Mutating a nanobody against a Moraxellaceae SCP2 domain-containing protein

Target, the SCP2 domain-containing protein: MAKFLTQDWFTQVNDLTTKAGDLKLPPVIKNLSINLNVTGADGNVSASFYDGVIHQGAKDGALTTLSLDDETLRKVFLERDMGYAMQAFMEGKIRVEGDMGQLMSIQTATPSAEQTQLFKDILAITEI

Starting nanobody: EVQLVESGGGLVQAGGSLRLSCVASGIKYPLKSVAWYRQPPGNERDWVATIHLDKIDYADSVKGRFTVSRDNAKNTLYLQMNSLEPEDTATYYCWDDITDIWGQGTLVTVSS

This is the structural model for those sequences.
Amino acid sequence: MAKFLTQDWFTQVNDLTTKAGDLKLPPVIKNLSINLNVTGADGNVSASFYDGVIHQGAKDGALTTLSLDDETLRKVFLERDMGYAMQAFMEGKIRVEGDMGQLMSIQTATPSAEQTQLFKDILAITEI
Amino acid sequence: EVQLVESGGGLVQAGGSLRLSCVASGIKYPLKSVAWYRQPPGNERDWVATIHLDKIDYADSVKGRFTVSRDNAKNTLYLQMNSLEPEDTATYYCWDDITDIWGQGTLVTVSS
Repeated sequence: MAKFLTQDWFTQVNDLTTKAGDLKLPPVIKNLSINLNVTGADGNVSASFYDGVIHQGAKDGALTTLSLDDETLRKVFLERDMGYAMQAFMEGKIRVEGDMGQLMSIQTATPSAEQTQLFKDILAITEI
Repeated sequence: EVQLVESGGGLVQAGGSLRLSCVASGIKYPLKSVAWYRQPPGNERDWVATIHLDKIDYADSVKGRFTVSRDNAKNTLYLQMNSLEPEDTATYYCWDDITDIWGQGTLVTVSS
């Protein structure tokens, strides 16, 4: 198991993503391109979400940038707590730059079965 | 390799309480995404309660009466059932979402 957002964690996530292959993403998810500026006790982390998965580092030309702390990202990404996500946005814990339509698309998106299985595999190797 | 084993079922009078346990073996990580379901006699399996990381959700029919909890030191999921009613009669199953493994079930019978 690997601690969330560490180099080892991103390495294992990348290996799982490669193993999963074609995620059969619906167009609304395939079109998401979001950079994440994550602050935390162990320093800052740059990540991105595109092609239906999380990647280490920022993506050039991403449509939206979110700035949030690691605890908030854990609740939104790992716990998938949309109520918490809405509250965090309203409280200013999530700062958004760029295309707000990306966030509206996330709320209505249904992940593929392949993307759901990849998430479960990521959860299994993640130290909380 | 992963197994889930429920226990704690039995016969109880209406208004009574039972505590169900589900012991997981062969899992190499703490329980992260787990649930209780129940199947009334002759009916479909119904969702009862879920723990996903720190988030807990209940079916409307059991809110306020049932409490789900876990002890990751023992790899055990619990269901405390209070104020039992005859309609709670069912075989209760635990389920691990990550592995998609079900337990064998434990029968709860609530008499009037």

The site spans two helical stretches of the target, R74 to E79 and K120 to I125, and their neighboring loops. It mixes charged side chains with the hydrophobic L78, L123, A124 and I128. Numbering runs sequentially along each chain, not by an antibody scheme. All structures and binding outcomes here are computed, not measured.

Mutations are always in the nanobody, and each mutant is built on and compared with the template, the best design so far.

K32L/D97R changes two charged residues. K32 in CDR1 hydrogen-bonds to the target backbone at L123, A124 and T126, and D97 in CDR3 forms a salt bridge with target K120. The pair is predicted to impair binding severely. No reliable pose emerges, plausibly because leucine cannot make those hydrogen bonds and arginine would repel K120.

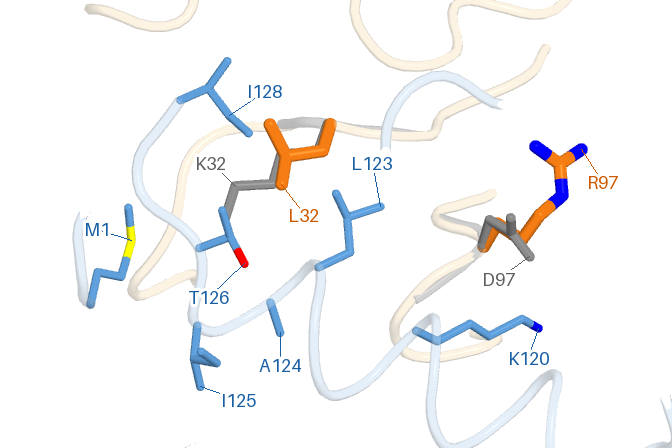
K32L/D97R laid onto the template pose, with old side chains gray, new ones orange, and target residues including K120, L123 and T126 blue. Throughout, dashed lines are the polar contacts of just the one model drawn; the text follows the consensus of the predictions, so the two can differ.

K32Y/L53E replaces the same lysine along with L53 in CDR2, which rests against target L78, E79, L123 and I128. Applied to the template, it is predicted to disfavor binding strongly. The complex is uncertain, but glutamate would bring a negative charge into a largely hydrophobic patch beside E79.

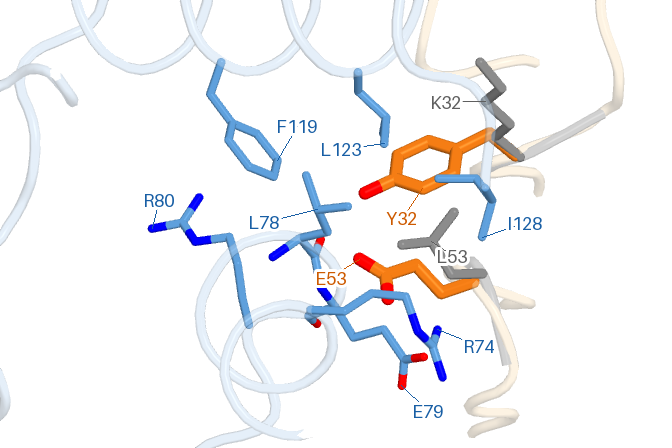
K32Y/L53E laid onto the template pose, near target L78, E79 and L123.

P30I/L53G/D97S alters P30 in CDR1, which grazes target M1, plus the packed L53 and salt-bridging D97. Predicted binding strength seems far lower than the template's. The mutant has no dependable placement, perhaps because it gives up both hydrophobic bulk and a charge pair.

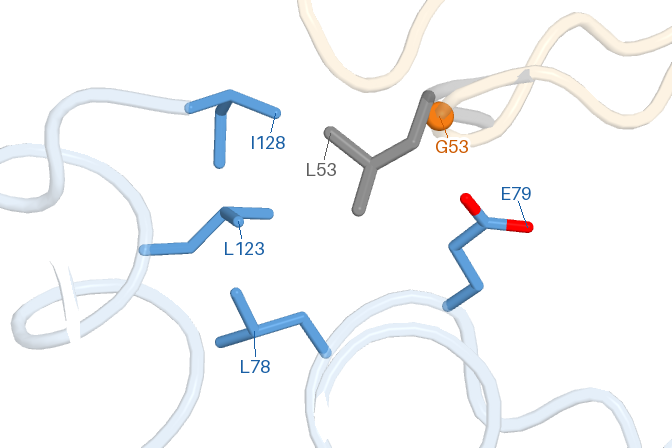
L53G laid onto the template pose, among target L78, E79, L123 and I128.

K28S/Y29M/L53H combines another L53 substitution with changes in CDR1, where K28 has no steady contact and Y29 leans on target A124. For this binder, the combination is expected to hinder binding greatly. Its contacts cannot be assigned, though histidine may be too polar for the leucine's niche.

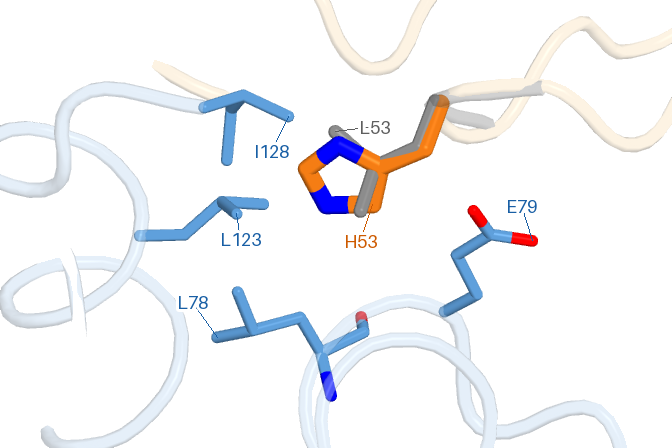
L53H overlaid on the template pose, with target L78, E79, L123 and I128.

Y29R/P30K/K32Y rewrites the CDR1 residues facing target M1, L123, A124 and T126. In the model, it appears to impair binding badly. No trustworthy pose results, and losing the lysine's backbone hydrogen bonds is one possible cause.

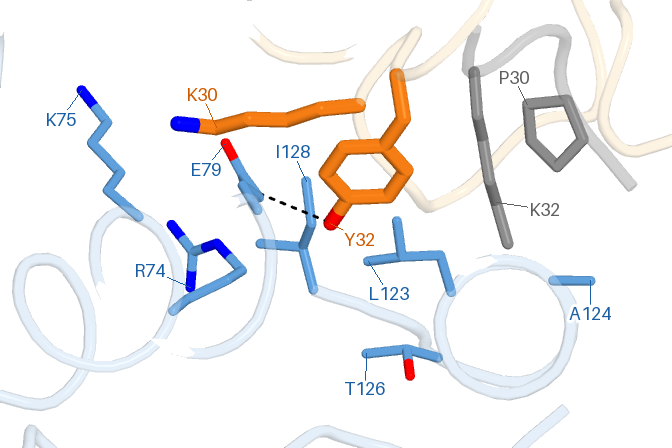
K32Y and P30K, with target residues including L123, A124 and T126.

Y29S/D97N/I98M changes Y29, on target A124, D97, paired with target K120, and I98 in CDR3, on target L123 and A124. With these mutations, predicted affinity falls steeply. The binding mode is unresolved. Neutral asparagine cannot keep the salt bridge, which may contribute.

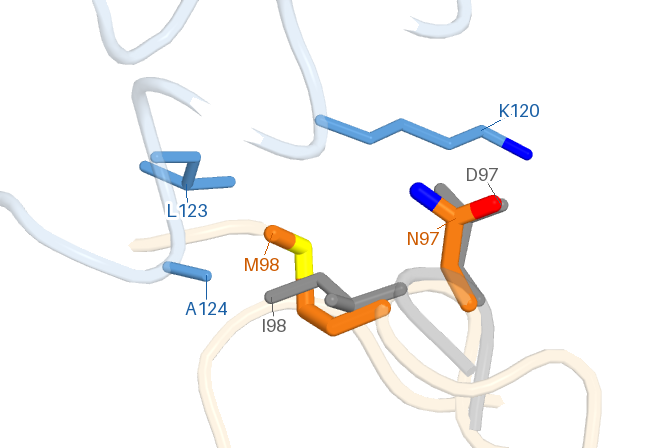
D97N and I98M laid onto the template pose, beside target K120, L123 and A124.

L53I/K55R makes two conservative CDR2 changes, at the leucine in the hydrophobic patch and at a lysine that only brushes target D81. The mutant is predicted to improve binding, and becomes the template. I53 keeps contact with target L78 and E79, while R55 lies against D81 and hydrogen-bonds to the E79 backbone. That added bond may explain the gain, although neither mutation is tested alone.

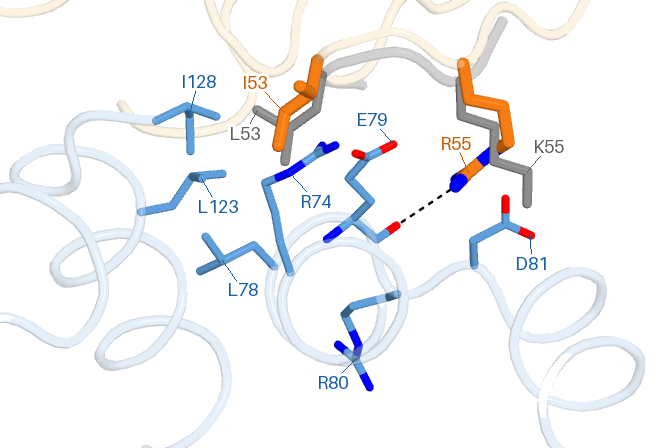
L53I/K55R, with target residues including L78, E79 and D81.

P30M/I53M/R55K replaces the proline near target M1, the isoleucine on target L78 and E79, and the arginine bonded to E79. Applied to the template, it is predicted to disfavor binding. M30 reaches target I128, and M53 adds L123 and I128, but K55 lacks the backbone hydrogen bond. The extra packing seemingly fails to offset that loss or the flexibility of methionine.

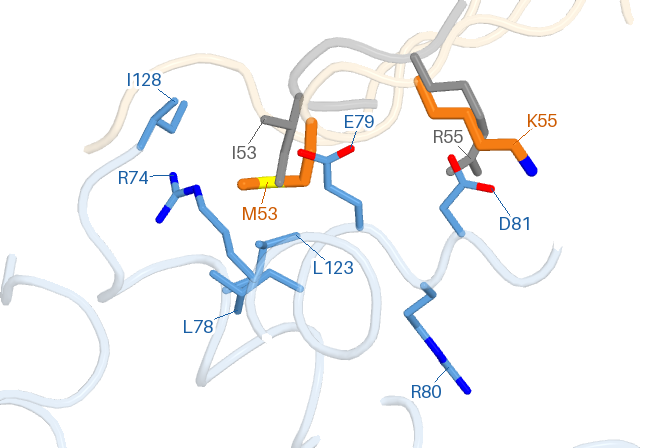
I53M and R55K, near target E79, D81, L123 and I128.

K32Y/H52F/I53L exchanges the backbone-binding lysine, H52 in CDR2, which sits against target E79, and I53, on target L78 and E79. Modelled binding strength seems far below the template's. No convincing complex forms. Leucine at 53 is compatible with the starting pose, so suspicion falls more on the aromatic substitutions.

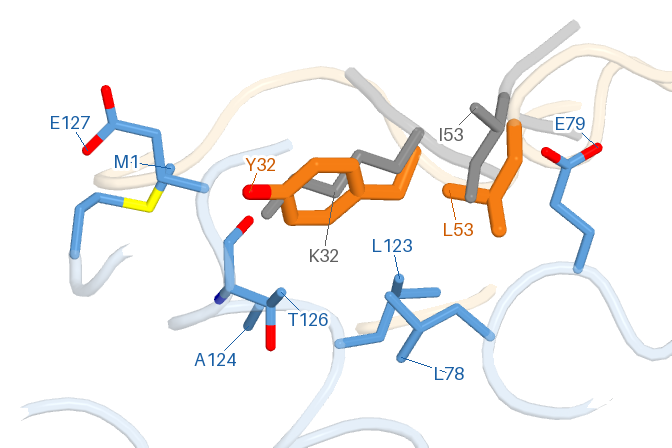
K32Y and I53L laid onto the template pose, near target L78, E79, L123 and T126.

H52F/D57E/I98L changes H52, on target E79, D57 in CDR2, which has no stable partner, and I98, on target L123 and A124. For this binder, it is computed to be roughly binding-neutral, and the template stays. F52 gains target L123 and L98 gains K120, while I53 loses L78. These shifts may cancel out.

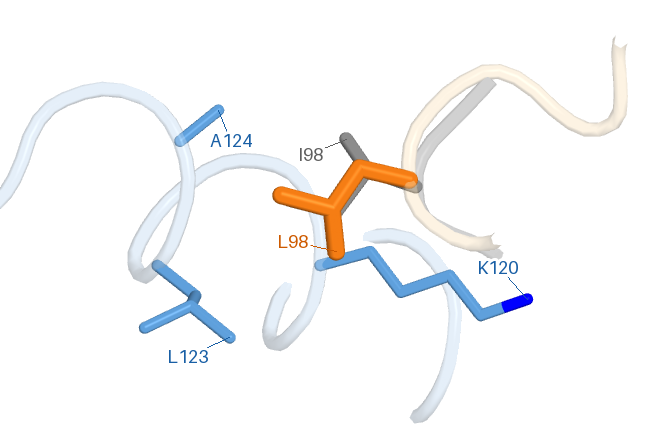
I98L beside target K120, L123 and A124.

Y29M/K32R/I53D alters the tyrosine on target A124, the backbone-binding lysine, and the isoleucine on target L78 and E79. In the prediction, it appears to impair binding severely. The nanobody cannot be placed reliably. Aspartate would likely be repelled by E79, and arginine may not fit where lysine does.

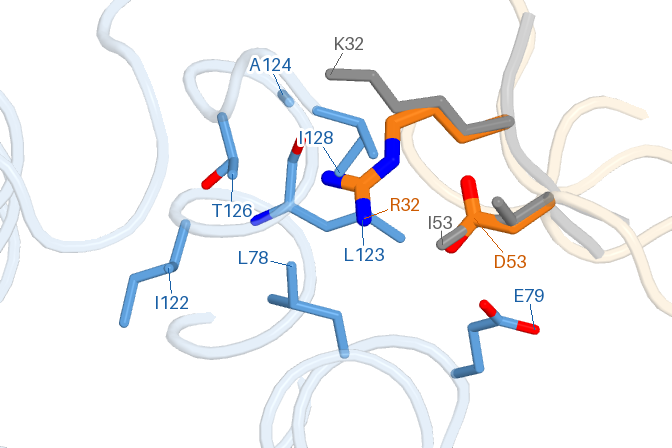
K32R and I53D overlaid on the template pose, near target L78, E79, L123 and T126.

Y29R/P30G/R55K changes Y29, on target A124, P30, skimming target M1, and R55, which engages target E79 and D81. With this set, predicted affinity rises, and the mutant becomes the template. R29 still meets A124, G30 has no steady contact, and K55 keeps D81 but drops the hydrogen bond to E79. These contacts do not explain the gain, though glycine might let CDR1 settle differently.

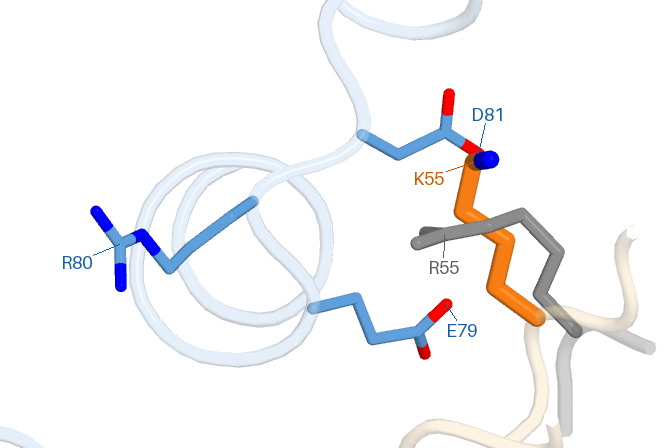
R55K beside target E79, R80 and D81.

S33T/K55S replaces S33 in CDR1, in glancing contact with target L123, and K55, against target D81. It is expected to impair binding greatly. With no credible pose, the cause is unclear. Serine may be too short to reach D81, or branched threonine may crowd the interface.

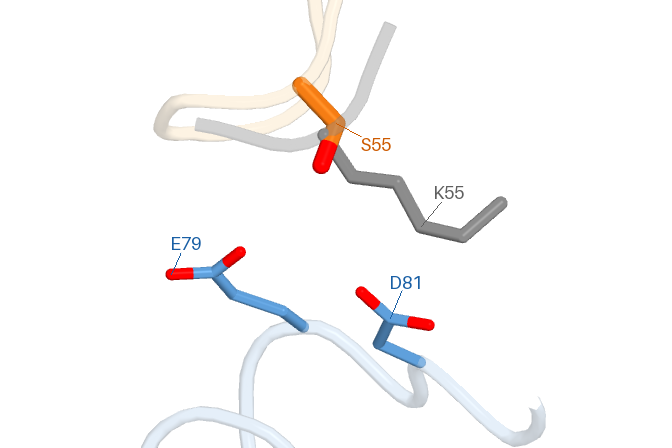
K55S with target E79 and D81.

H52M/D54R changes two CDR2 residues. In this template H52 touches target E79 and hydrogen-bonds to the L78 backbone, while D54 pairs with target R74 but lies near the like-charged E79. Applied to the template, the pair is expected to disfavor binding. M52 contacts target E79, F119 and L123 without the hydrogen bond, and R54 merely grazes E79. Losing the R74 salt bridge is a likely cost.

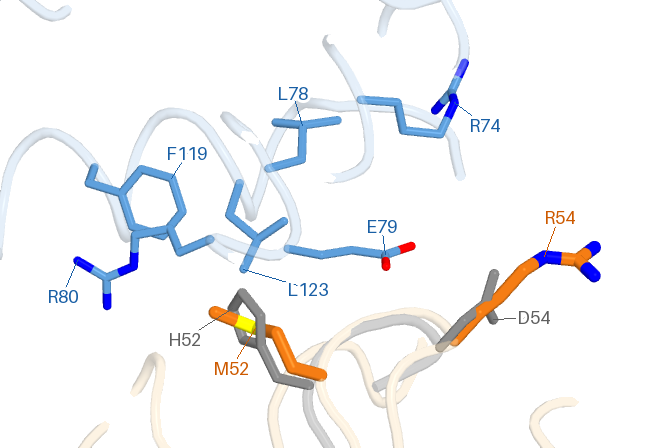
H52M/D54R, near target R74, E79, F119 and L123.

S33L/I53V enlarges the serine near target L123 and shortens I53, which now covers target L78, E79, L123 and I128. Computed binding strength seems lower than the template's. L33 meets target K120 and L123, but V53 keeps only E79 and L123. The nanobody's H52 and K55 also lose their contacts, suggesting that CDR2 is less well seated.

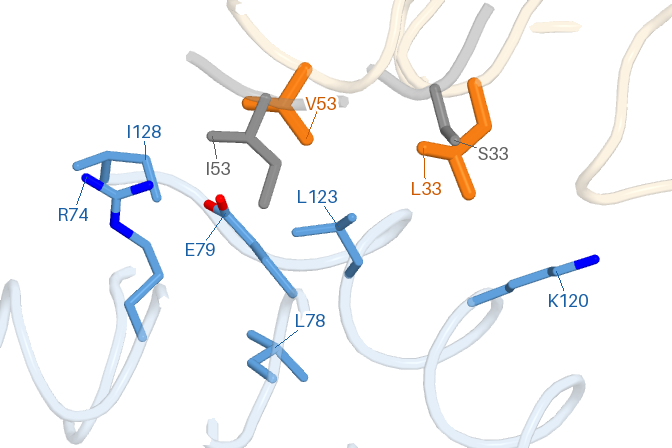
S33L/I53V, near target L78, E79, K120 and L123.

H52L/K55R/I98L replaces H52, at target L78 and E79, K55, on target D81, and I98, on target L123 and A124. For this binder, it is predicted to help binding greatly, and it becomes the template. R55 now hydrogen-bonds to the backbone of target E79 and R80, and its own backbone bonds to E79. L52 rests on E79 and L98 adds target K120. These gains seem to outweigh the lost hydrogen bonds from H52 to L78 and from the D97 backbone to K120, though no single mutation can be credited.

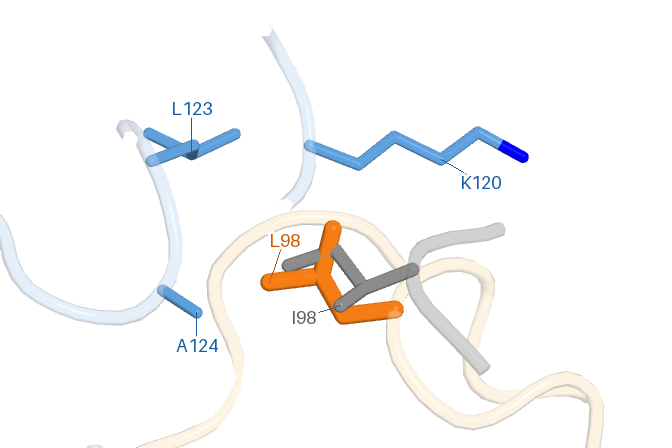
I98L with target K120, L123 and A124.

R29G/K32R/R55I changes R29, against target M1 and A124, along with K32 and R55, which both bind the target backbone. With these mutations, expected affinity falls sharply. The pose is no longer well defined. Isoleucine has no side-chain hydrogen-bond donor and glycine has no side chain to pack, so several losses may add up.

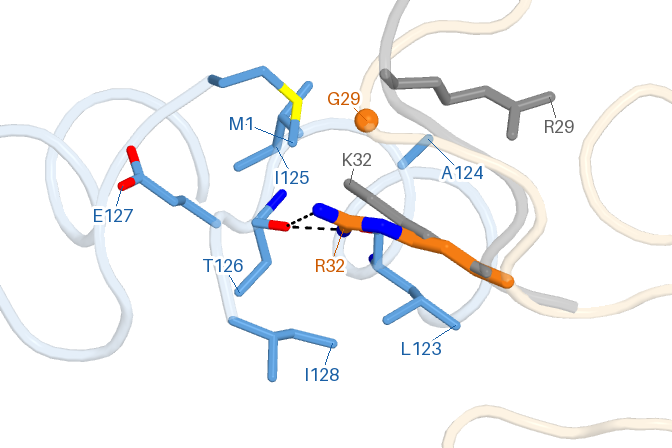
R29G and K32R, near target M1, L123, A124 and T126.

S33L/L98F enlarges S33, at the edge of target L123, and L98, on target K120, L123 and A124. In the model, it appears to impair binding severely. F98 keeps the same partners, L33 only brushes K120 and L123, and R29 loses target M1. These modest changes hardly explain so large a drop, though two bigger side chains may crowd the same helix.

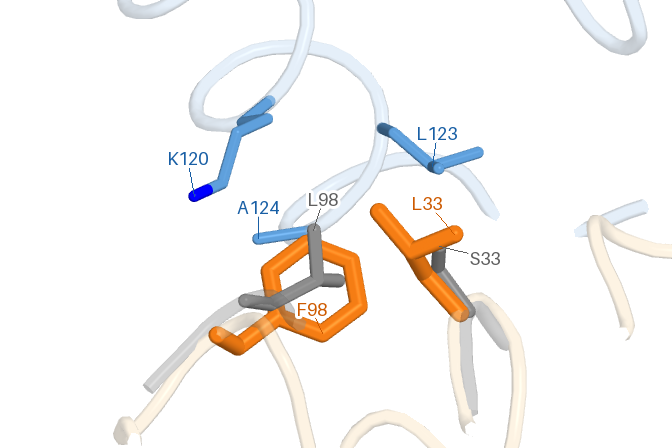
S33L/L98F beside target K120, L123 and A124.

The best design overall carries Y29R/P30G/H52L/L53I/K55R/I98L. It is predicted to bind far better than the starting nanobody, with a confidently modelled interface.

Final nanobody: EVQLVESGGGLVQAGGSLRLSCVASGIKRGLKSVAWYRQPPGNERDWVATILIDRIDYADSVKGRFTVSRDNAKNTLYLQMNSLEPEDTATYYCWDDLTDIWGQGTLVTVSS

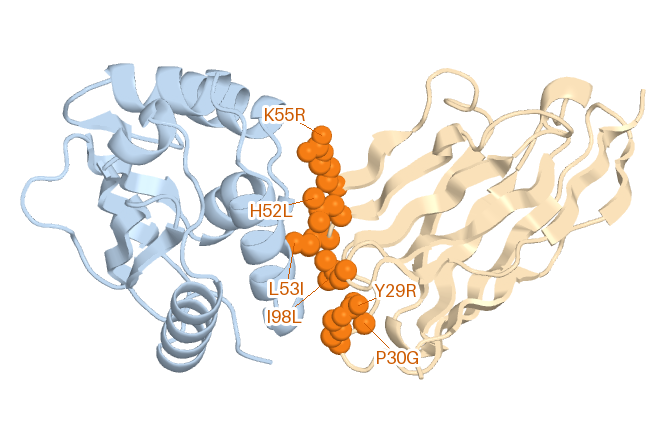
The final complex, with the target pale blue, the nanobody pale orange, and side chains that differ from the start as orange spheres.

The predictions favor a binder that pairs hydrogen bonds to the target backbone with moderate aliphatic packing, although every preference is inferred from combined mutations. Lysine at 32 engages the backbone of target L123, A124 and T126. Arginine at 55 does likewise at target E79 and R80, though lysine also appears there in a mutant with a predicted gain. Isoleucine at 53 covers the hydrophobic patch, leucine at 52 lies on target E79, and leucine at 98 spans target K120, L123 and A124. Aspartates at 54 and 97 pair with target R74 and K120, respectively, while arginine at 29, beside glycine at 30, reaches target M1 and A124.

The predictions disfavor every mutant that replaces the nanobody's K32, even with arginine, or removes either salt-bridging aspartate. They also argue against acidic, polar or smaller residues at 53, serine or isoleucine at 55, and added bulk at 33.